Mutations in an antibody Fv modelled against an XRE family transcriptional regulator

The starting design is an antibody Fv set against a largely helical surface of an XRE family transcriptional regulator. Structures and outcomes alike are computed, so every verdict is a prediction and none comes from an assay.

Target: MKFATWLRRKRESLSYTQAFVAKNLGVTRQAIVRWENANTRPNYEMLLRLLDFYGCSNDEILEFLNTIRI

Starting design: VH: EVQLVESGAEVKKPGASVKVSCKASGYTFTLYPMTWVRQAPGQGLEWMGWIDARSGKINYAQRLQGRVTMTTDTSTSTAYMELRSLRSDDTAVYYCAREPRLVSSSRYDLMGPWGQGTLVTVSS VL: DIQMTQSPSSLSASVGDRVTITCRASQSVIIFLNWYQQKPGKAPKLLISAISFLRSGVPSRFSGSGSGTDFTLTISSLQPDDFATYYCQQTLSSSWTFGQGTKLEIK

Folding the sequences together gives this model.
């Protein structure tokens, strides 16, 4: 599964809007759109903040990291 | 503010038991396992185990299996660690620590603090 | 169990020095690597999580790096407040393991 698809599905599973996520991370909604369309990647710190905001378990974090081969 | 406050220091004889309490505040007690770590004088940190108040799941260090019991009281947000059949090499500072989240993205650190530590001295 | 080995065991340094402490895991811990500072009579303080994420309130002279099994804590310009014992910790397993510690002393 591509990282962009994983991010979108995780956000949708929480019933969060892109605008809500963007507000809480201090980024633009368009930054979320670009990540979820695989146009850009968040940097390491932003990825960590996103995973924390989504409340990801260690298993979910490992699954996500496999999508980007870190 | 997340706080973990432990019970006071104790002096015990070999063969006795000790029960250390850890009162949590500033977060939802049942959302995070409580971990216990000890440190003998001049030594490093030794993981003892954890308890998850929501699920009731427990995991003890293998070398302590059979001597340790961890419990919680959700009505008071308090975790307990009891160590039985004490030996002199159980002399240590006993810490409670909330299981750290791998990451935090808010000004509120969800990884939680460590308790101030409880000195347990086992002497003959 | 995942063994964590720190080097050096102790270190003498002067204010202003660059200090490097290393930690090696017996198997990959991926990104589940933390660094703690501990002063006598105090609980450990979390400095860095996820290899390199600097915790709130920790001075920027502290940094973490590495990957897989090999990790480094760096203090870029040592200050008097930094004389303490430092521990690495893996959390890949919920059965946490810590390095044996590195005692950093004033020269």

Numbering is sequential along each chain; binder residues are marked VH or VL, and unmarked residues belong to the target. In CDR-H3, VH Leu102 rests on Ile61, and VH Val103 on Leu48 and Asp52. In CDR-L1, VL Ile31 meets Leu65, while VL Phe32 covers Asn58 and Ile61. In CDR-L2, VL Ala50 lies against Leu48 and hydrogen-bonds through its backbone to Tyr44, and VL Phe53 spans Glu45, Leu48 and Arg49.

(1) Owing to VH V103Y with VL I31Y, F32R and F53W, the modelled complex weakens. All four original side chains lie against the target, and the variant has no dependable placement. Larger rings may crowd the surface around Leu48 and Leu65, while arginine brings charge near hydrophobic Ile61, but these effects cannot be separated.

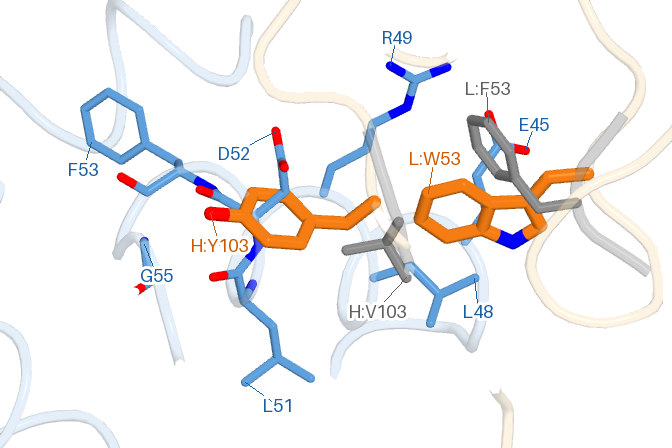
VH V103Y and VL F53W overlaid on the earlier pose near Glu45, Leu48, Arg49 and Asp52, with old side chains gray, new ones orange and target residues blue. The close-ups each come from a single predicted structure, whose polar contacts are dashed; the discussion ignores those that don't recur across predictions.

(2) The VH D52N and VL W96G variant's predicted affinity for the target decreases, and its pose becomes uncertain. Neither original residue, in CDR-H2 and CDR-L3 respectively, touches the target consistently, so contacts offer no explanation. Removing a tryptophan ring could deprive neighbouring loops of support.

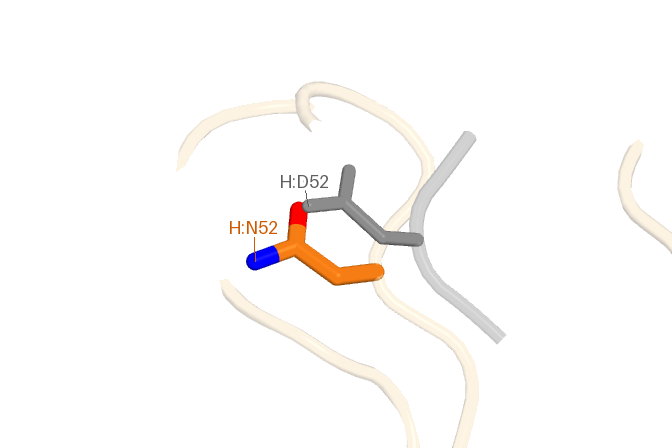
VH D52N overlaid on the earlier pose, with no target residue close enough to draw.

(3) If VH V103E, S104R and S105Y and VL F32H are engineered into this binder, the target is expected to find it a looser partner. No reliable pose emerges. The two serines only graze Arg49 and Asp52, but glutamate would put a negative charge beside Asp52, and histidine offers Ile61 a smaller, more polar ring.

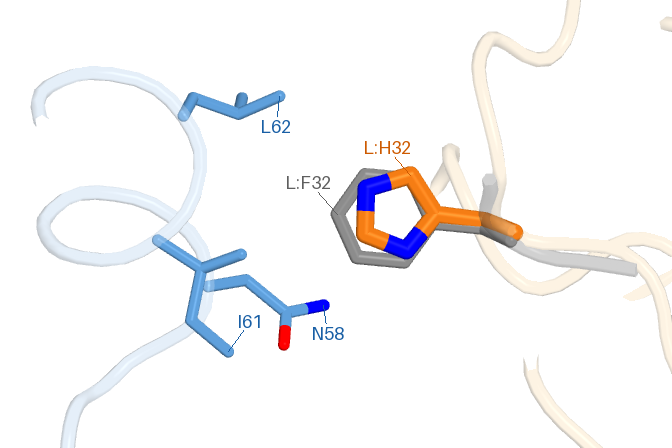
VL F32H overlaid on the earlier pose beside Asn58, Ile61 and Leu62.

(4) There is reason to expect that VH D52S, R101L and R107S with VL R55Q make binding weaker. The variant does not settle into place. Of the original residues only VH Arg101 reaches the target, brushing Asp52, so losing three arginines may matter through attraction to this acidic patch.

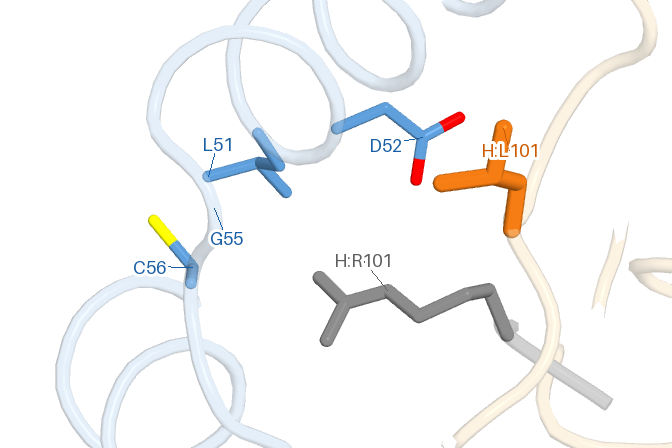
VH R101L near Leu51, Asp52, Gly55 and Cys56.

(5) Owing to VH R101L and S106Y, the complex is predicted to weaken, again without a clear pose. VH Ser106 has no consistent contact to lose. The recurring leucine suggests that a positive side chain suits Asp52 better, although the added tyrosine could also disturb CDR-H3.

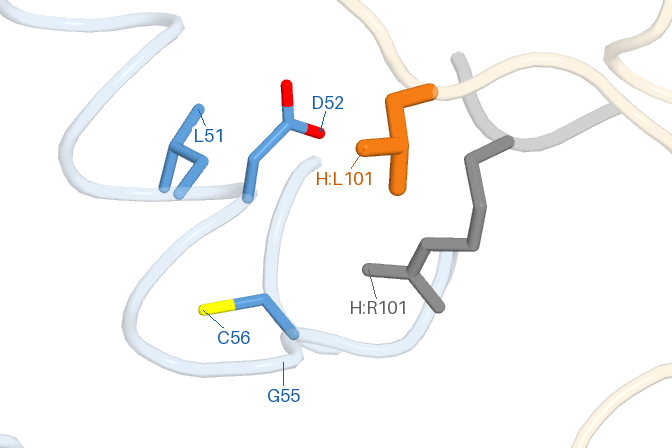
VH R101L with Asp52 and the neighbouring Leu51, Gly55 and Cys56.

(6) With VH S55R and VL I30H, S52E and L92V, computed affinity increases, and this variant becomes the working design. VL His30 settles against Leu62, where isoleucine only skimmed Leu62 and Leu65. VH Arg55 and VL Val92 newly graze Gly55 and Asn58 respectively, while VL Glu52 remains marginal at Tyr44.

The interface also shifts. VH Leu102 now lies against Asp52, and the backbones of VH Leu102 and Val103 both hydrogen-bond to it. VH Val103 gives up its packing there, and VL Ala50 loses its Tyr44 bond and most of its hold on Leu48. Better anchoring of CDR-H3 plausibly outweighs these losses, though no single mutation can be credited.

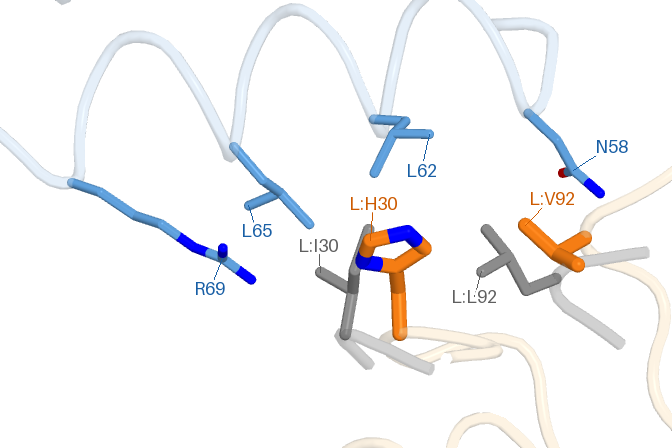
VL I30H and L92V near Asn58, Leu62, Leu65 and Arg69.

(7) If VH V103Q and VL F32S, F53A and V92L are introduced, the target is predicted to find a far looser partner. The pose is no longer well defined. Serine and alanine strip away the rings covering Ile61, Leu62, Tyr44 and Leu48, and glutamine makes another Leu48 contact polar. This lost hydrophobic cover probably matters more than VL Val92's light touch on Asn58.

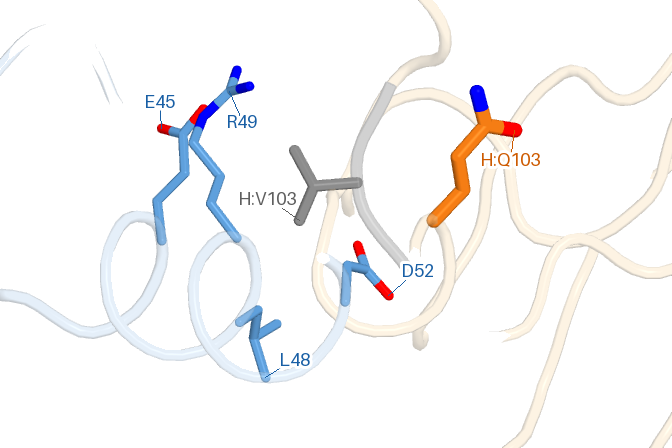
VH V103Q overlaid on the earlier pose beside Glu45, Leu48, Arg49 and Asp52.

(8) There is reason to expect that VH V103L and S104I with VL F32G and F53L make binding much weaker. The model cannot place the variant reliably. Both aromatic rings are again removed, and bulkier side chains arrive where the backbones of VH Val103 and Ser104 bond to Asp52 and Arg49. Shape may therefore matter alongside hydrophobicity.

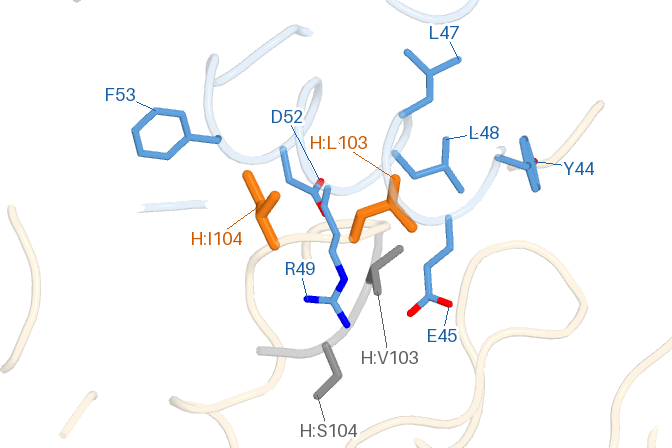
VH V103L and S104I overlaid on the earlier pose near Glu45, Leu48, Arg49 and Asp52.

(9) Owing to VH L31A and S106P with VL A50V and W96Y, the modelled complex strengthens, and all four are carried forward. VL Val50 sits against Leu48, which alanine scarcely reached, suggesting that its extra methyl groups fill a hydrophobic gap. VL Tyr96 gains a faint contact with Asn58, while both VH positions stay off the interface. The individual contributions remain unresolved.

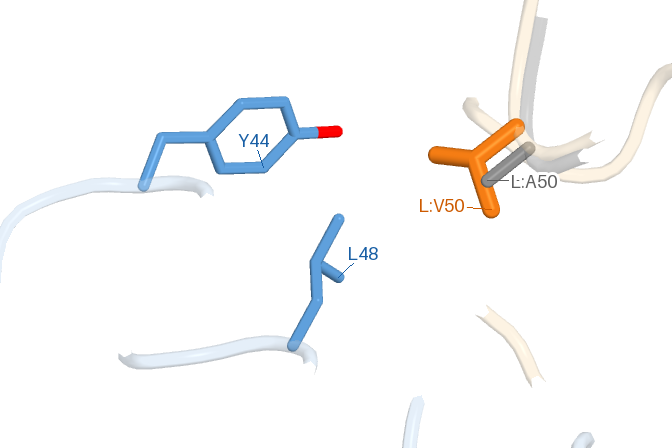
VL A50V beside Tyr44 and Leu48.

(10) The predicted affinity of the VH R101K and Y108S, VL H30G and V50A variant decreases sharply. VH Lys101 keeps arginine's contact with Asp52 and adds a hydrogen bond to its backbone, and VH position 108 remains out of contact. However, VL Gly30 lets go of Leu62 and VL Ala50 of Leu48, the likelier causes of the decline.

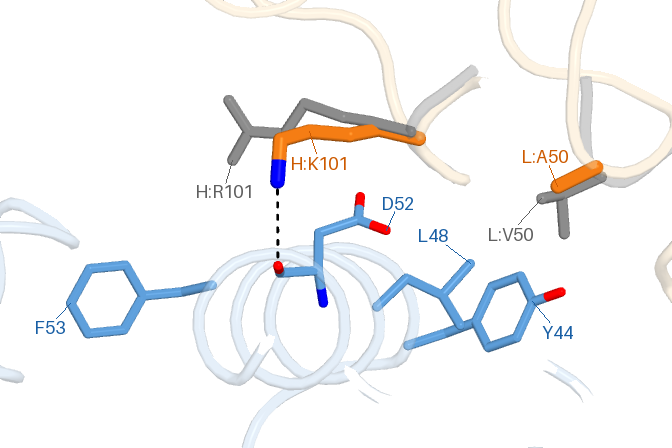
VH R101K and VL V50A near Tyr44, Leu48 and Asp52.

(11) If VH R101K and Y108D are engineered in, the target is expected to find a tighter partner, and the working design takes both. Lysine lies against Asp52 as arginine did, preserving the positive charge, and neither residue at VH 108 holds a contact. The gain is unexplained by contacts, but it suggests that lysine was not the problem in variant 10.

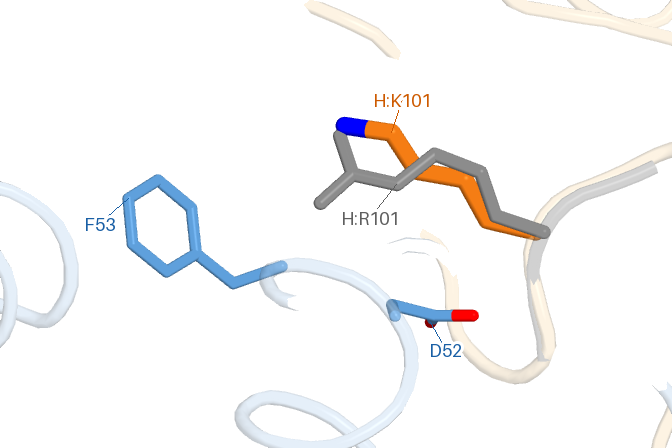
VH R101K beside the target's Asp52 and Phe53.

(12) There is reason to expect that VH G56R and E99Q with VL H30I and V50A make binding far weaker. No trustworthy pose remains. The VL mutations restore residues that previously made only slight contact with Leu62 and Leu48, which may explain the loss. VH Gly56 lies off the interface and VH Glu99 just reaches Asn58, but their replacements could also contribute.

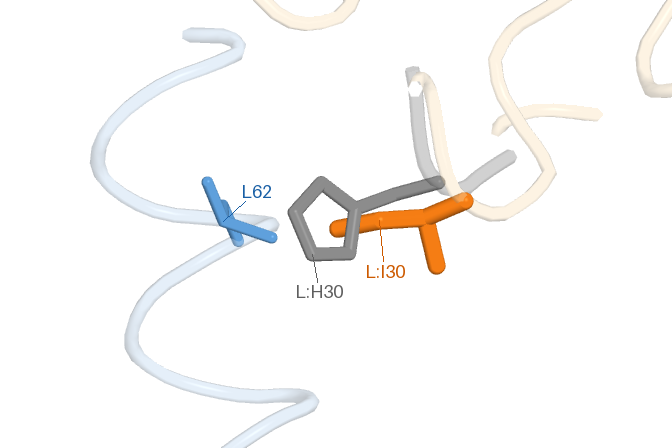
VL H30I overlaid on the earlier pose beside Leu62.

(13) Owing to VH Y32F, R107G and M111T, the complex is predicted to strengthen, and these join the working design. None of these CDR-H1 and CDR-H3 positions touches the target steadily before or after, so any benefit is presumably indirect, perhaps through loop conformation. VH Arg107, also removed in variant 4, appears dispensable here.

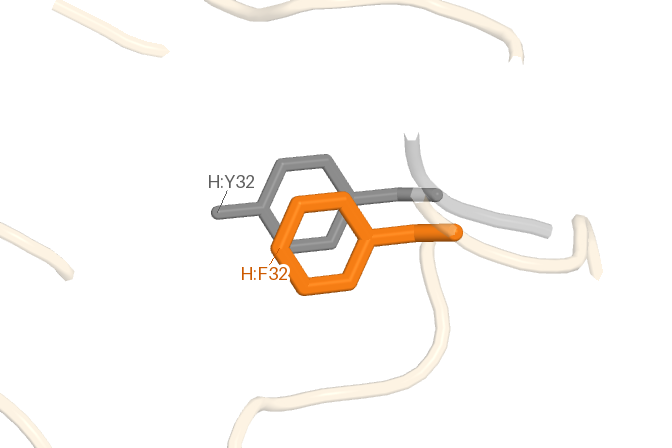
VH Y32F, with no target residue close enough to draw.

(14) With VH V103P and VL I31Q, F53L and V92I, computed affinity falls steeply, and the placement becomes unreliable. Proline lacks the amide hydrogen with which VH Val103 probably bonds to Asp52. Glutamine puts a polar group against Leu65, and leucine removes the ring over Tyr44, Glu45 and Leu48. Any of these might suffice, whereas VL Val92 only brushes Asp59 and Leu62.

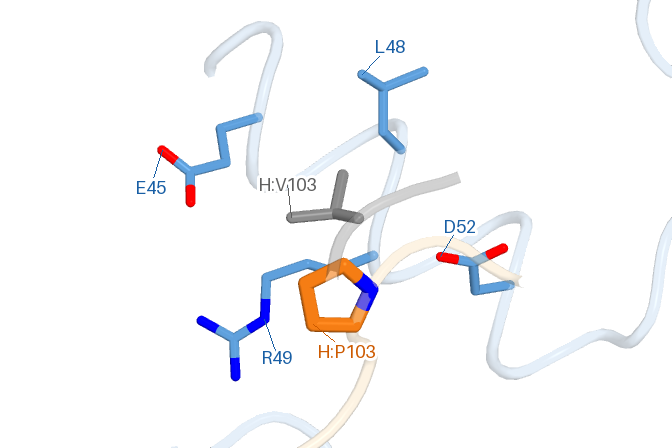
VH V103P overlaid on the earlier pose beside Glu45, Leu48, Arg49 and Asp52.

(15) If VH K101G and L102F with VL V50A and T91I are introduced, the target is predicted to find a much looser partner. VH Phe102 retains leucine's contacts with Leu48, Asp52 and Ile61, and VH Val103 gains Glu45. However, VH Gly101 and VL Ala50 scarcely reach Asp52 and Leu48, and VL Ile91 in CDR-L3 keeps only the backbone bond to Asn58, lacking threonine's hydroxyl. These three losses plausibly add up.

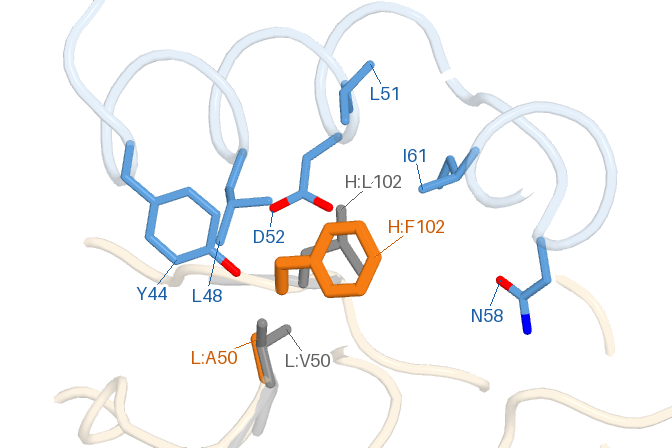
VH L102F and VL V50A near Tyr44, Leu48, Asp52 and Ile61.

The best design overall is variant 13, which accumulates the mutations of variants 6, 9, 11 and 13. Its modelled interface is confident, and its predicted binding far exceeds that of the start.

Final design: VH: EVQLVESGAEVKKPGASVKVSCKASGYTFTAFPMTWVRQAPGQGLEWMGWIDARRGKINYAQRLQGRVTMTTDTSTSTAYMELRSLRSDDTAVYYCAREPKLVSSPGDDLTGPWGQGTLVTVSS VL: DIQMTQSPSSLSASVGDRVTITCRASQSVHIFLNWYQQKPGKAPKLLISVIEFLRSGVPSRFSGSGSGTDFTLTISSLQPDDFATYYCQQTVSSSYTFGQGTKLEIK

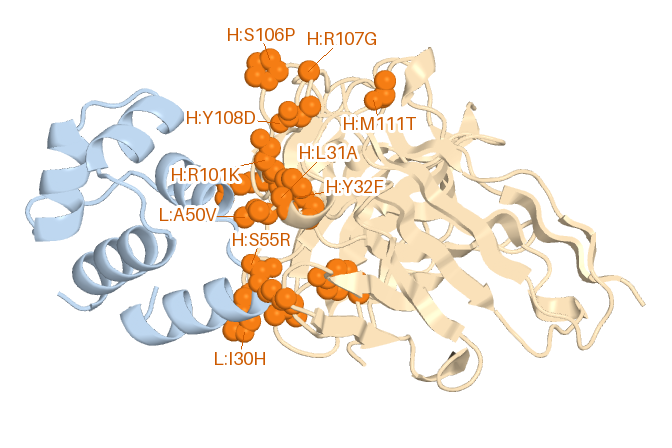
The final complex, with the target pale blue, the binder pale orange and side chains differing from the start as orange spheres.

The predictions favor close hydrophobic cover of the target's helices. Leu48 is enclosed by VH Leu102 and Val103 with VL Val50 and Phe53, while Ile61, Leu62 and Leu65 are covered by VH Leu102 with VL His30, Ile31 and Phe32. Polar contacts complete the site: Asp52 takes a positive side chain at VH 101 and backbone bonds from VH 102 and 103, Asn58 bonds to VL Thr91, and the backbone of Gly55 bonds to VH Arg54 and Arg55.

The predictions disfavor replacing VH Val103 or the phenylalanines at VL 32 and 53, removing the charge at VH 101, and giving up VL His30 or Val50. Since mutations always came in groups, these are recurring patterns, with no single substitution tested alone.